# Reading a minibinder interface on a Nocardia SRPBCC protein

The binder covers a surface built from a helical stretch rich in hydrophobic and basic side chains, two neighboring loops and the N-terminal strand. This surface belongs to an SRPBCC family protein from Nocardia, whose sequence here may represent just one domain.

Target sequence: MRTKSDIHIVVDSEPARVFDALAAVDQLPQWSPTHDDARIATRDESGRPRRVFVNTNILGSLDMQVLEYDWGESRAAWKIVDSSRGCKGNGWCEVSTAENETRLWFRTEVYVPLPIPGILLKRNMRKYSELAAQNFIGFLDGFPRPIDPFTPAADPLPQDSQPESV

Starting minibinder, 75 residues: QSPYTLTIDPLEDGGRTLYRATIYDANGRQIASASAYDNDDDDDDEDDDALFDRFDDLLDEYFGDDEILDYLASL

The predicted pose of the binder on its target:
């Protein structure tokens, strides 16, 4: 089953601050209601997250994913490179400015290999994408939050050893 | 538990899938229905959005989130 969502919001923050908030991927569970955990595994040459481990909830079911981020000039993009349930997907947040407003475009596209009505996947995706975007406004208003949760590039990663907890 | 029963039936419509949600009361009588598309193209057709909003409103009227998840688990 395949679905996509497109959510547009306006924020008061400068684009650079938005990108810094997006780059705090280990804080993703603070604003995304479908992400229970997020851990930065690797960073690119600029120090932005590249590989991230996440625990997600898709239609009430846990999915453990590896994401790969690609940081562009105006876009933070991600894709699923591994999924415990065989899900595929990608998305981005595109940041633009017009008329003294900072505008965010959240795009998410997901493929779920489940025998379910596609309309229910679409409904679930839209509902939680809208909620996440609204929560991001509040997250952004309080950013930067506590002292930088820096993860050294050489830290060993916990591979497939997360306890089941849903 | 909801006293209502949900069915969702797909219909092929010119390369698109139209889903019909039908609500039944405790006696099995149909009491409401709505239809919407789930296609994943980038077209933001206002008519398709209106259909989806009615479909979503119908499910919200009769079922909570947990009841929809229970329906999915039964498939």
């Amino acid at each position: 089953m395949r679905t996509k969502s497109d959510i547009h919001i306006v924020v008061d923050s400068e684009p650079a601050r938005v990108f810094d908030a997006l780059a705090a991927v280990d804080q993703l569970p603070q604003w995304s209601p479908t992400h229970d955990d997020a851990r930065i595994a690797t960073r690119d040459e600029s120090g932005r997250p590249r590989r991230v481990f996440v625990n997600t909830n898709i239609l009430g079911s846990l999915d453990m994913q590896v994401l790969e981020y690609d940081w562009g000039e105006s876009r933070a993009a991600w894709k699923i490179v591994d999924s415990s349930r065989g899900c595929k997907g990608n998305g981005w947040c595109e940041v633009s400015t017009a008329e003294n407003e900072t505008r965010l475009w959240f795009r998410t596209e997901v493929y779920v290999p489940l025998p379910i009505p596609g309309i229910l996947l679409k409904r679930n995706m839209r509902k939680y994408s809208e909620l996440a975007a609204q929560n991001f406004i509040g997250f952004l208003d309080g950013f930067p939050r506590p002292i930088d949760p820096f993860t050294p590039a050489a830290d060993p990663l916990p591979q497939d050893s997360q306890p089941e907890s849903v | 538990q909801s006293p209502y029963t949900l069915t969702i039936d797909p219909l092929e419509d010119g390369g698109r899938t139209l889903y019909r949600a039908t609500i039944y009361d405790a006696n099995g009588r149909q009491i409401a229905s709505a239809s919407a598309y789930d296609n994943d193209d980038d077209d933001d057709d206002e008519d398709d959005d209106a259909l989806f909003d009615r479909f979503d409103d119908l499910l919200d009227e009769y079922f909570g989130d947990d009841e929809i998840l229970d329906y999915l688990a039964s498939l």

All structures and outcomes here are predictions, with no measured affinities behind them. Swaps are always in the binder, and each trial is compared with the parent, the best design up to that point.

## Trial 1

Binder loop residue D44 has no steady target contact. In helix 2, D65 forms a salt bridge with target K127, and L69 rests against target L59 and G60. What does D44Y/D65E/L69I do?

It outperforms the starting design in silico and becomes the parent. Y44 hydrogen-bonds to target K122, E65 lies against target Y128 and hydrogen-bonds to it, and I69 keeps the leucine's partners. The longer reach of tyrosine and glutamate may help, but no swap can be credited individually.

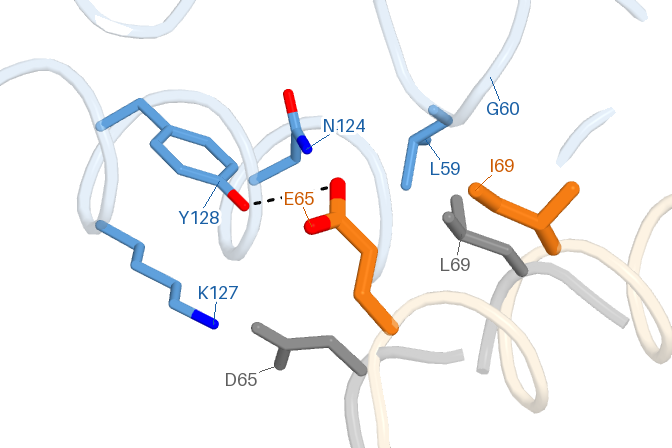
D65E/L69I near target L59, G60, N124, K127 and Y128, with old side chains gray, new ones orange and target residues blue. In every panel, a dashed line is a polar contact in that particular model; some don't hold up in repeat predictions, and the text doesn't count them.

## Trial 2

The binder's own L59, in helix 1, leans against target R123. How does L59W fare?

In silico it underperforms by a wide margin, and the parent stays. No reliable binding arrangement emerges. Leucine can nestle against the hydrocarbon stem of arginine, whereas the much larger indole ring may not fit.

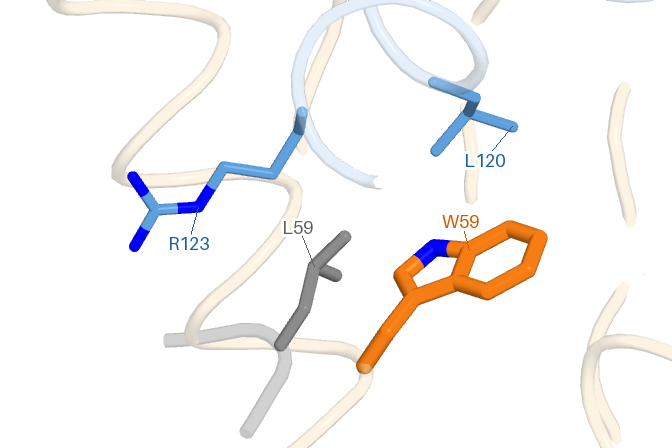
Binder L59W with target L120 and R123.

## Trial 3

Binder loop residue D40 touches target K4, E65 hydrogen-bonds to target Y128, and L72 in helix 2 sits against target L59, I116 and L120. What follows from D40E/E65M/L72T?

The variant underperforms in silico and is dropped. E40 moves to target M1, and M65 trades target Y128 for K127. T72 gains a hydrogen bond to target N124 but no longer reaches L120. Thinner hydrophobic cover is a plausible cost, though the other swaps could also be responsible.

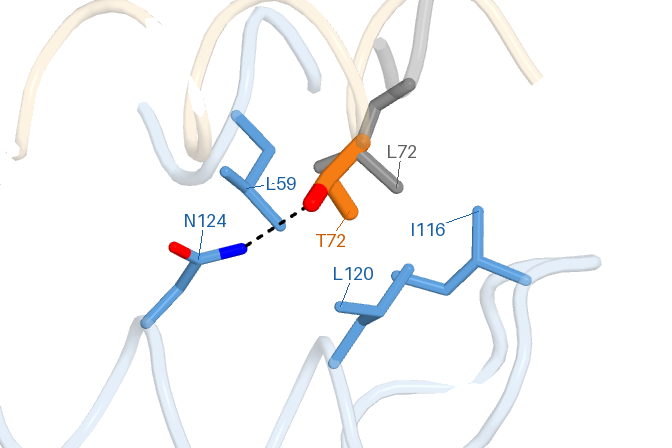
L72T with target L59, I116, L120 and N124, the old binder overlaid on the new pose.

## Trial 4

A26 lies in a binder loop with no steady target contact. What is the effect of A26E?

Computed performance is about level, so the parent is retained. The glutamate finds no partner either, which probably explains why the added charge matters so little.

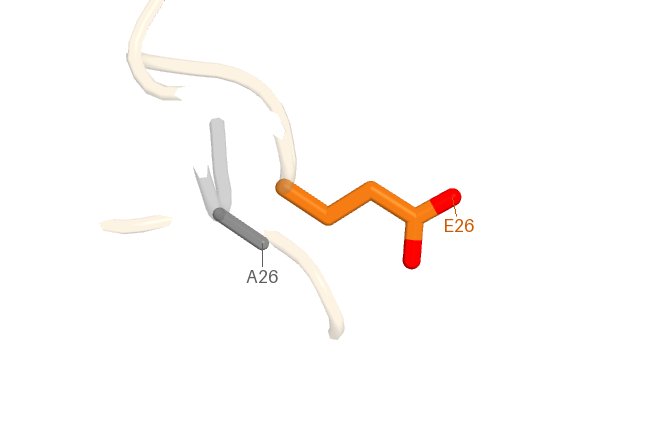
A26E, with no target residue near enough to draw.

## Trial 5

F55, in binder helix 1, presses against target I119. How does F55K compare?

This swap underperforms severely in silico and is discarded. The complex cannot be modelled with confidence. Lysine likely removes a nonpolar partner for target I119 while bringing positive charge toward an already basic helix.

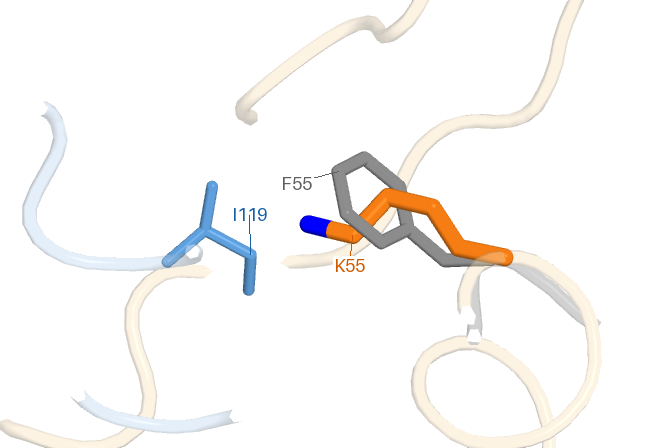
F55K beside target I119, with the variant overlaid on the parent's pose.

## Trial 6

E67, in binder helix 2, makes no lasting contact with the target. What happens with E67G?

The parent holds, as the variant underperforms in silico. G67 makes no contact either, but binder L75 loses its touch on target P117. Glycine favors helices poorly, so it may loosen the segment that positions the binder's C-terminal end.

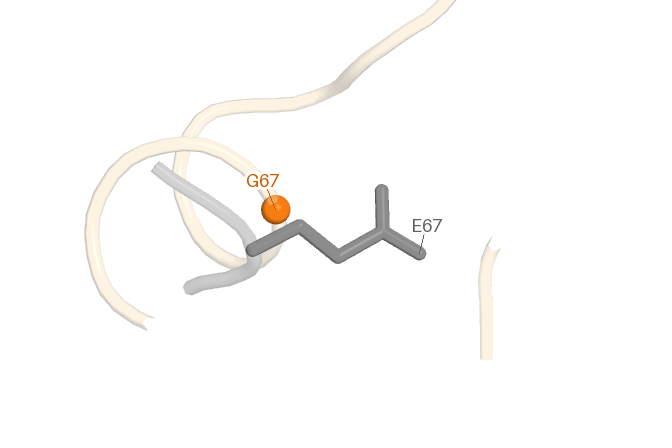
E67G, with no target residue close enough to show.

## Trial 7

Y19, on binder strand 2, lies against target P117 and I119 and hydrogen-bonds to the backbone of G118. Where does Y19L leave the design?

It underperforms in silico and is not kept. L19 touches only target I119, and binder I8 also loses target P117. Leucine has neither the broad ring nor the hydroxyl, which probably both help tyrosine fit the start of the target helix.

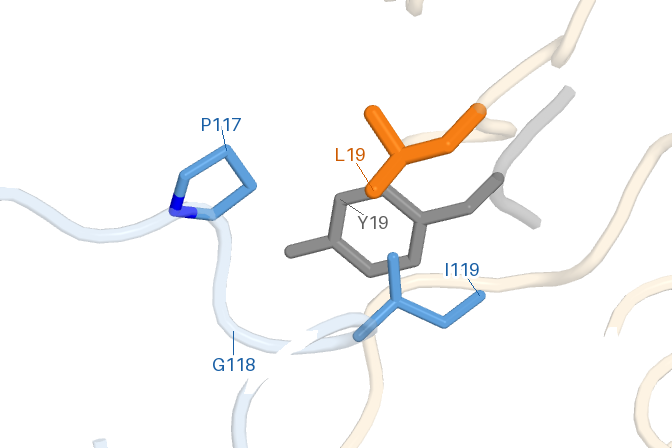
Y19L with target P117, G118 and I119.

## Trial 8

Binder loop residue D38 touches target G118 and I119, D56 in helix 1 forms a salt bridge with target R123, and L72 contacts target L59, I116 and L120. What comes of D38E/D56N/L72N?

The trio underperforms heavily in silico, leaving the parent in place. The binder shifts. E38 adds contact with target M1 and a hydrogen bond to the G118 backbone, N56 hydrogen-bonds to target R123 without a charge, and N72 has no steady partner. Losing both an ion pair and a hydrophobic anchor may outweigh the new bonds.

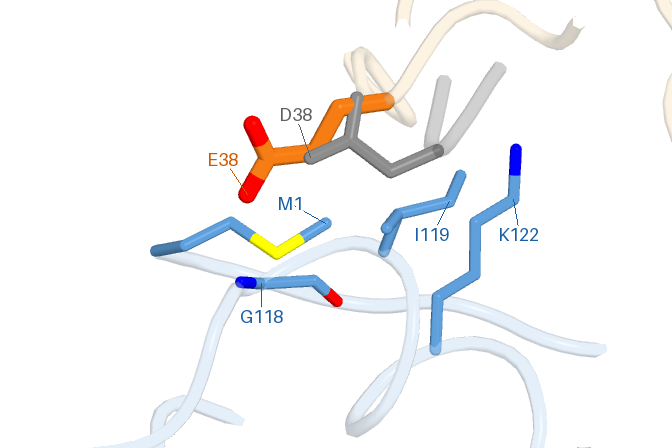
D38E with target M1, G118, I119 and K122.

## Trial 9

Binder Y19 meets target P117 and I119 and bonds to the G118 backbone. What does Y19I do?

The isoleucine variant underperforms in silico and is set aside. I19 keeps target P117 and I119, but the hydrogen bond disappears and the binder settles differently. Together with Y19L, this suggests that hydrophobicity alone cannot replace tyrosine's shape and hydroxyl.

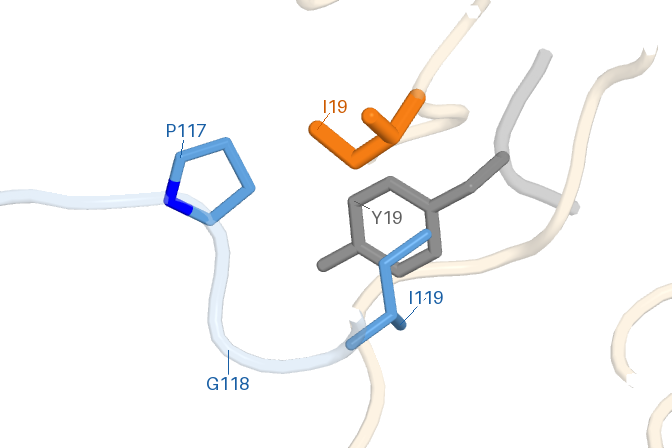
Y19I with target P117, G118 and I119.

## Trial 10

Binder Y44 hydrogen-bonds to target K122, D56 pairs with target R123, and E65 bonds to target Y128. How does Y44I/D56P/E65Q perform?

It underperforms drastically in silico, and the parent continues. The prediction offers no dependable placement for the binder. Proline is a natural suspect, since it removes a salt bridge and can disrupt helix 1, but its effect is not isolated.

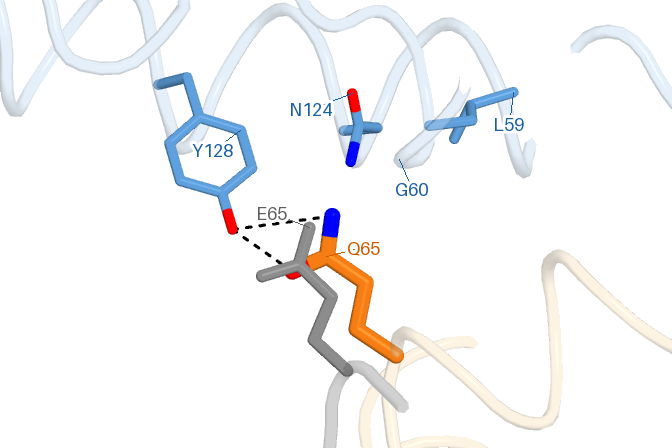
E65Q with target L59, G60, N124 and Y128.

## Trial 11

D49, in binder helix 1, forms a salt bridge with target R126. What is the result of D49E?

The variant outperforms the parent in silico and takes its place. E49 keeps the same salt bridge. Elsewhere, binder Y19 gains contact with target G118, A36 with target I119 and D40 with target R2, while hydrogen bonds from binder Y37 and Y44 to target K122 vanish. Glutamate's extra reach and greater helix preference may let the interface settle more comfortably.

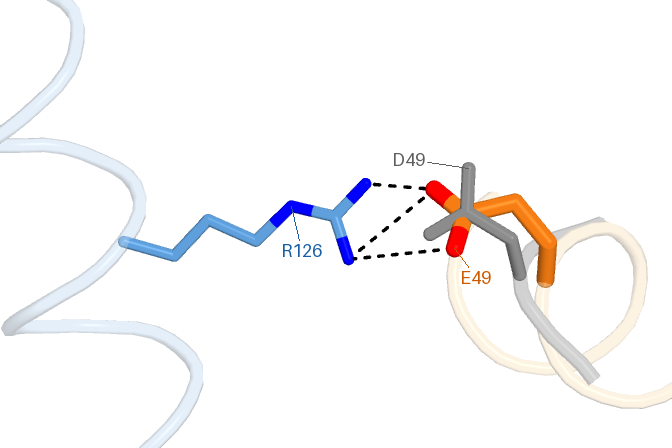
D49E with target R126.

## Trial 12

A73, in binder helix 2, has no steady partner on the target. What does A73K bring?

In silico it underperforms, so the D49E design remains the parent. K73 makes no steady contact, yet salt bridges from binder D40 to target R2 and from binder D41 to target K122 are lost. Added positive charge may suit this basic surface poorly, but the contacts offer no direct explanation.

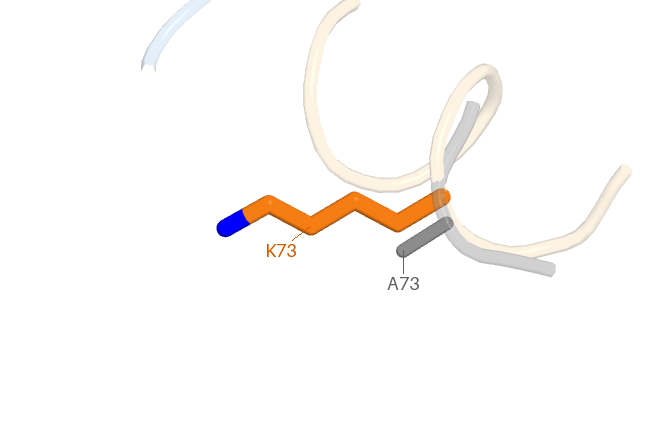
A73K, with no target residue within drawing range.

## Trial 13

On binder strand 1, T5 has no steady target contact, while I8 touches target P117 and L120. D56 pairs with target R123. How does T5S/I8V/D56S fare?

The combination underperforms in silico and goes no further. S5 stays out of contact, V8 loses both partners, and S56 holds target R123 by a hydrogen bond. The binder moves, and its Y19 loses target P117 and G118. Shorter side chains probably weaken the modelled grip, though the blame cannot be divided.

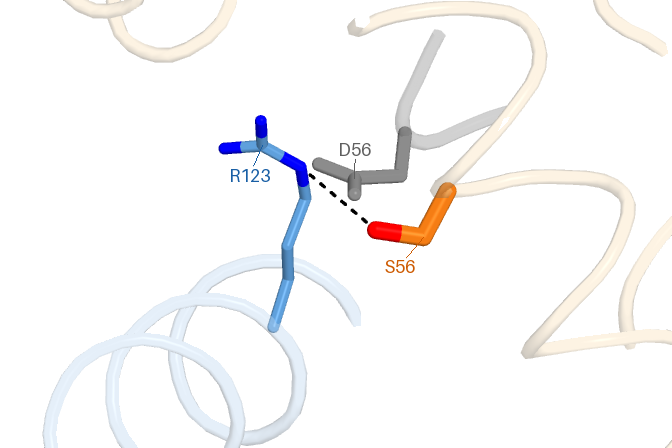
D56S with target R123.

## Trial 14

Binder D56 rests against target R123 and forms a salt bridge with it. What does D56S do alone?

Alone, it underperforms in silico, and the parent keeps its aspartate. S56 still touches and hydrogen-bonds to target R123, while binder E65 trades target Y128 for K127. A neutral hydroxyl appears to be an inadequate substitute for a carboxylate beside this arginine.

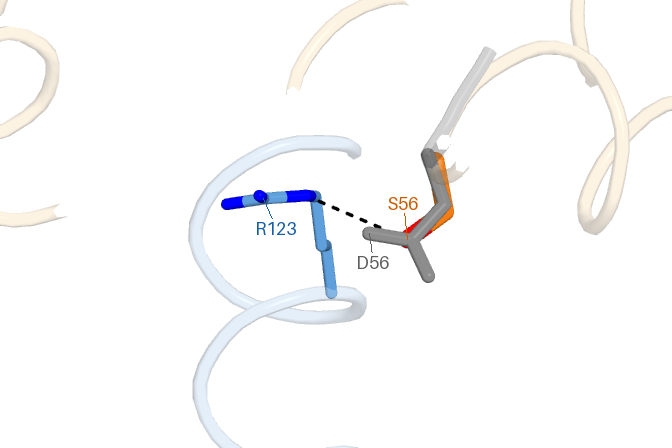
The single swap D56S with target R123.

## Trial 15

L11, on binder strand 1, makes no steady contact with the target. How does L11Y compare?

The two designs are roughly tied in silico, and L11 stays. Tyrosine does not engage the target either, so the extra bulk seems to be tolerated without adding anything.

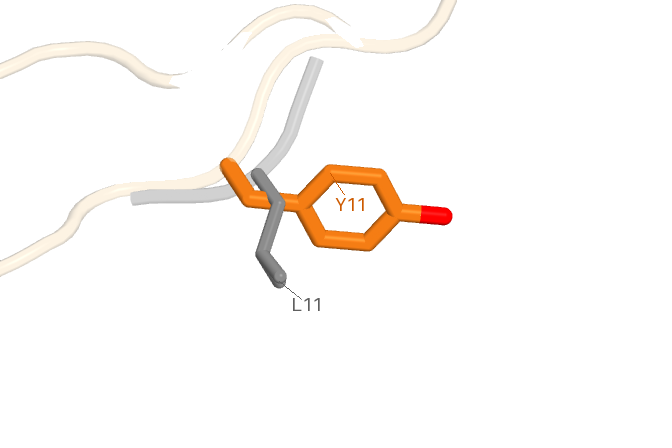
L11Y, with no target residue near enough to appear.

## Trial 16

D57 sits in binder helix 1 without a steady target partner. What follows from D57N?

Performance in silico is essentially unchanged, as is the parent. N57 also stays out of contact. Compared with neighboring position 56, this suggests that an acid matters more when it has a partner.

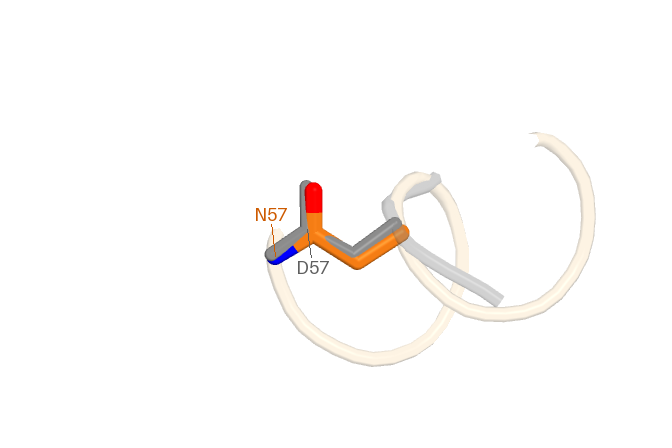
D57N, with no target residue close enough to draw.

## Trial 17

In the binder, E49 pairs with target R126, D53 in helix 1 only grazes that arginine, and I69 lies against target L59 and G60. What happens with E49T/D53Q/I69S?

The variant underperforms by a large margin in silico and is rejected. The binder shifts, T49 and Q53 have no steady contacts, and S69 merely brushes the target loop. Removing acids near target R126 and shrinking a hydrophobic contact could both contribute.

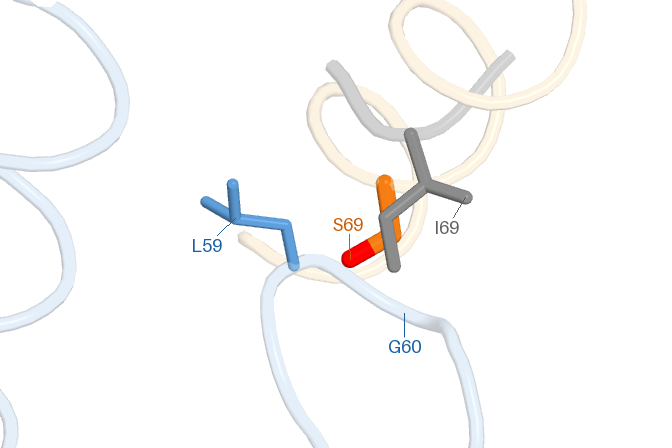
I69S with target L59 and G60.

## Trial 18

Binder D56 and L59 both contact target R123, and binder E65 bonds to target Y128. What does D56Y/L59E/E65W do?

It underperforms sharply in silico, and the parent stands. No trustworthy complex is predicted. Two bulky rings replace acids, and a charge replaces leucine, so crowding and lost complementarity are both possible causes.

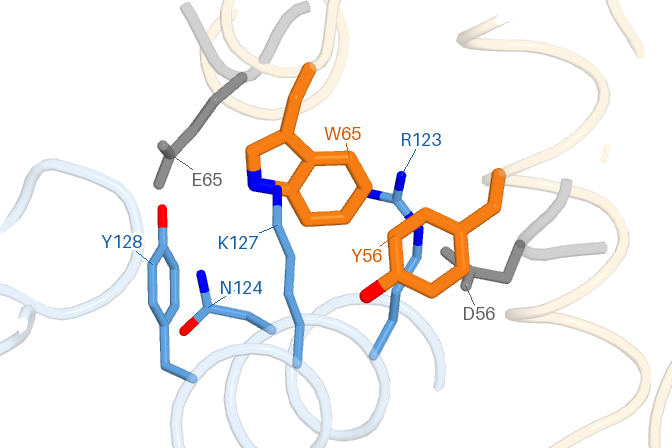
D56Y/E65W with target R123, N124, K127 and Y128, the variant overlaid on the parent's pose.

## What the predictions favor

The best design comes from trial 11. It carries D44Y/D49E/D65E/L69I, outperforms the start in silico and has a confidently predicted interface.

Its sequence: QSPYTLTIDPLEDGGRTLYRATIYDANGRQIASASAYDNDDDDYDEDDEALFDRFDDLLDEYFGEDEIIDYLASL

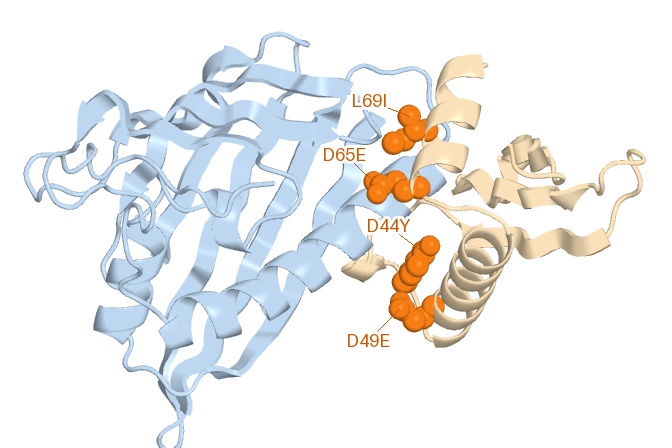
The final complex, with the target pale blue, the binder pale orange and side chains that differ from the start as orange spheres.

The predictions favor close nonpolar cover of target I116 through L120 and the loop at target L59 and G60. Single swaps support tyrosine at binder position 19, where it also bonds to the target G118 backbone, and phenylalanine at 55, against target I119. Binder I8, I69 and L72 extend this cover, although their evidence comes from combined swaps. Binder F52 spans target I119, K122, R123 and R126 but is untested.

Around that patch, the models favor acids facing the target's basic residues: aspartate at binder 56 for target R123, and glutamate at 49 for target R126. Leucine suits binder position 59, beside target R123. Binder Y44 and E65 meet target K122 and Y128, respectively, but their individual value is unresolved.

The predictions argue against shrinking the hydrophobic contacts or making them polar, neutralizing paired acids, placing tryptophan at binder 59, or adding lysine at 55 or 73. Glycine or proline within the binder's helices also looks risky. The swaps tried at positions 11, 26 and 57, all without steady target contacts, make little computed difference.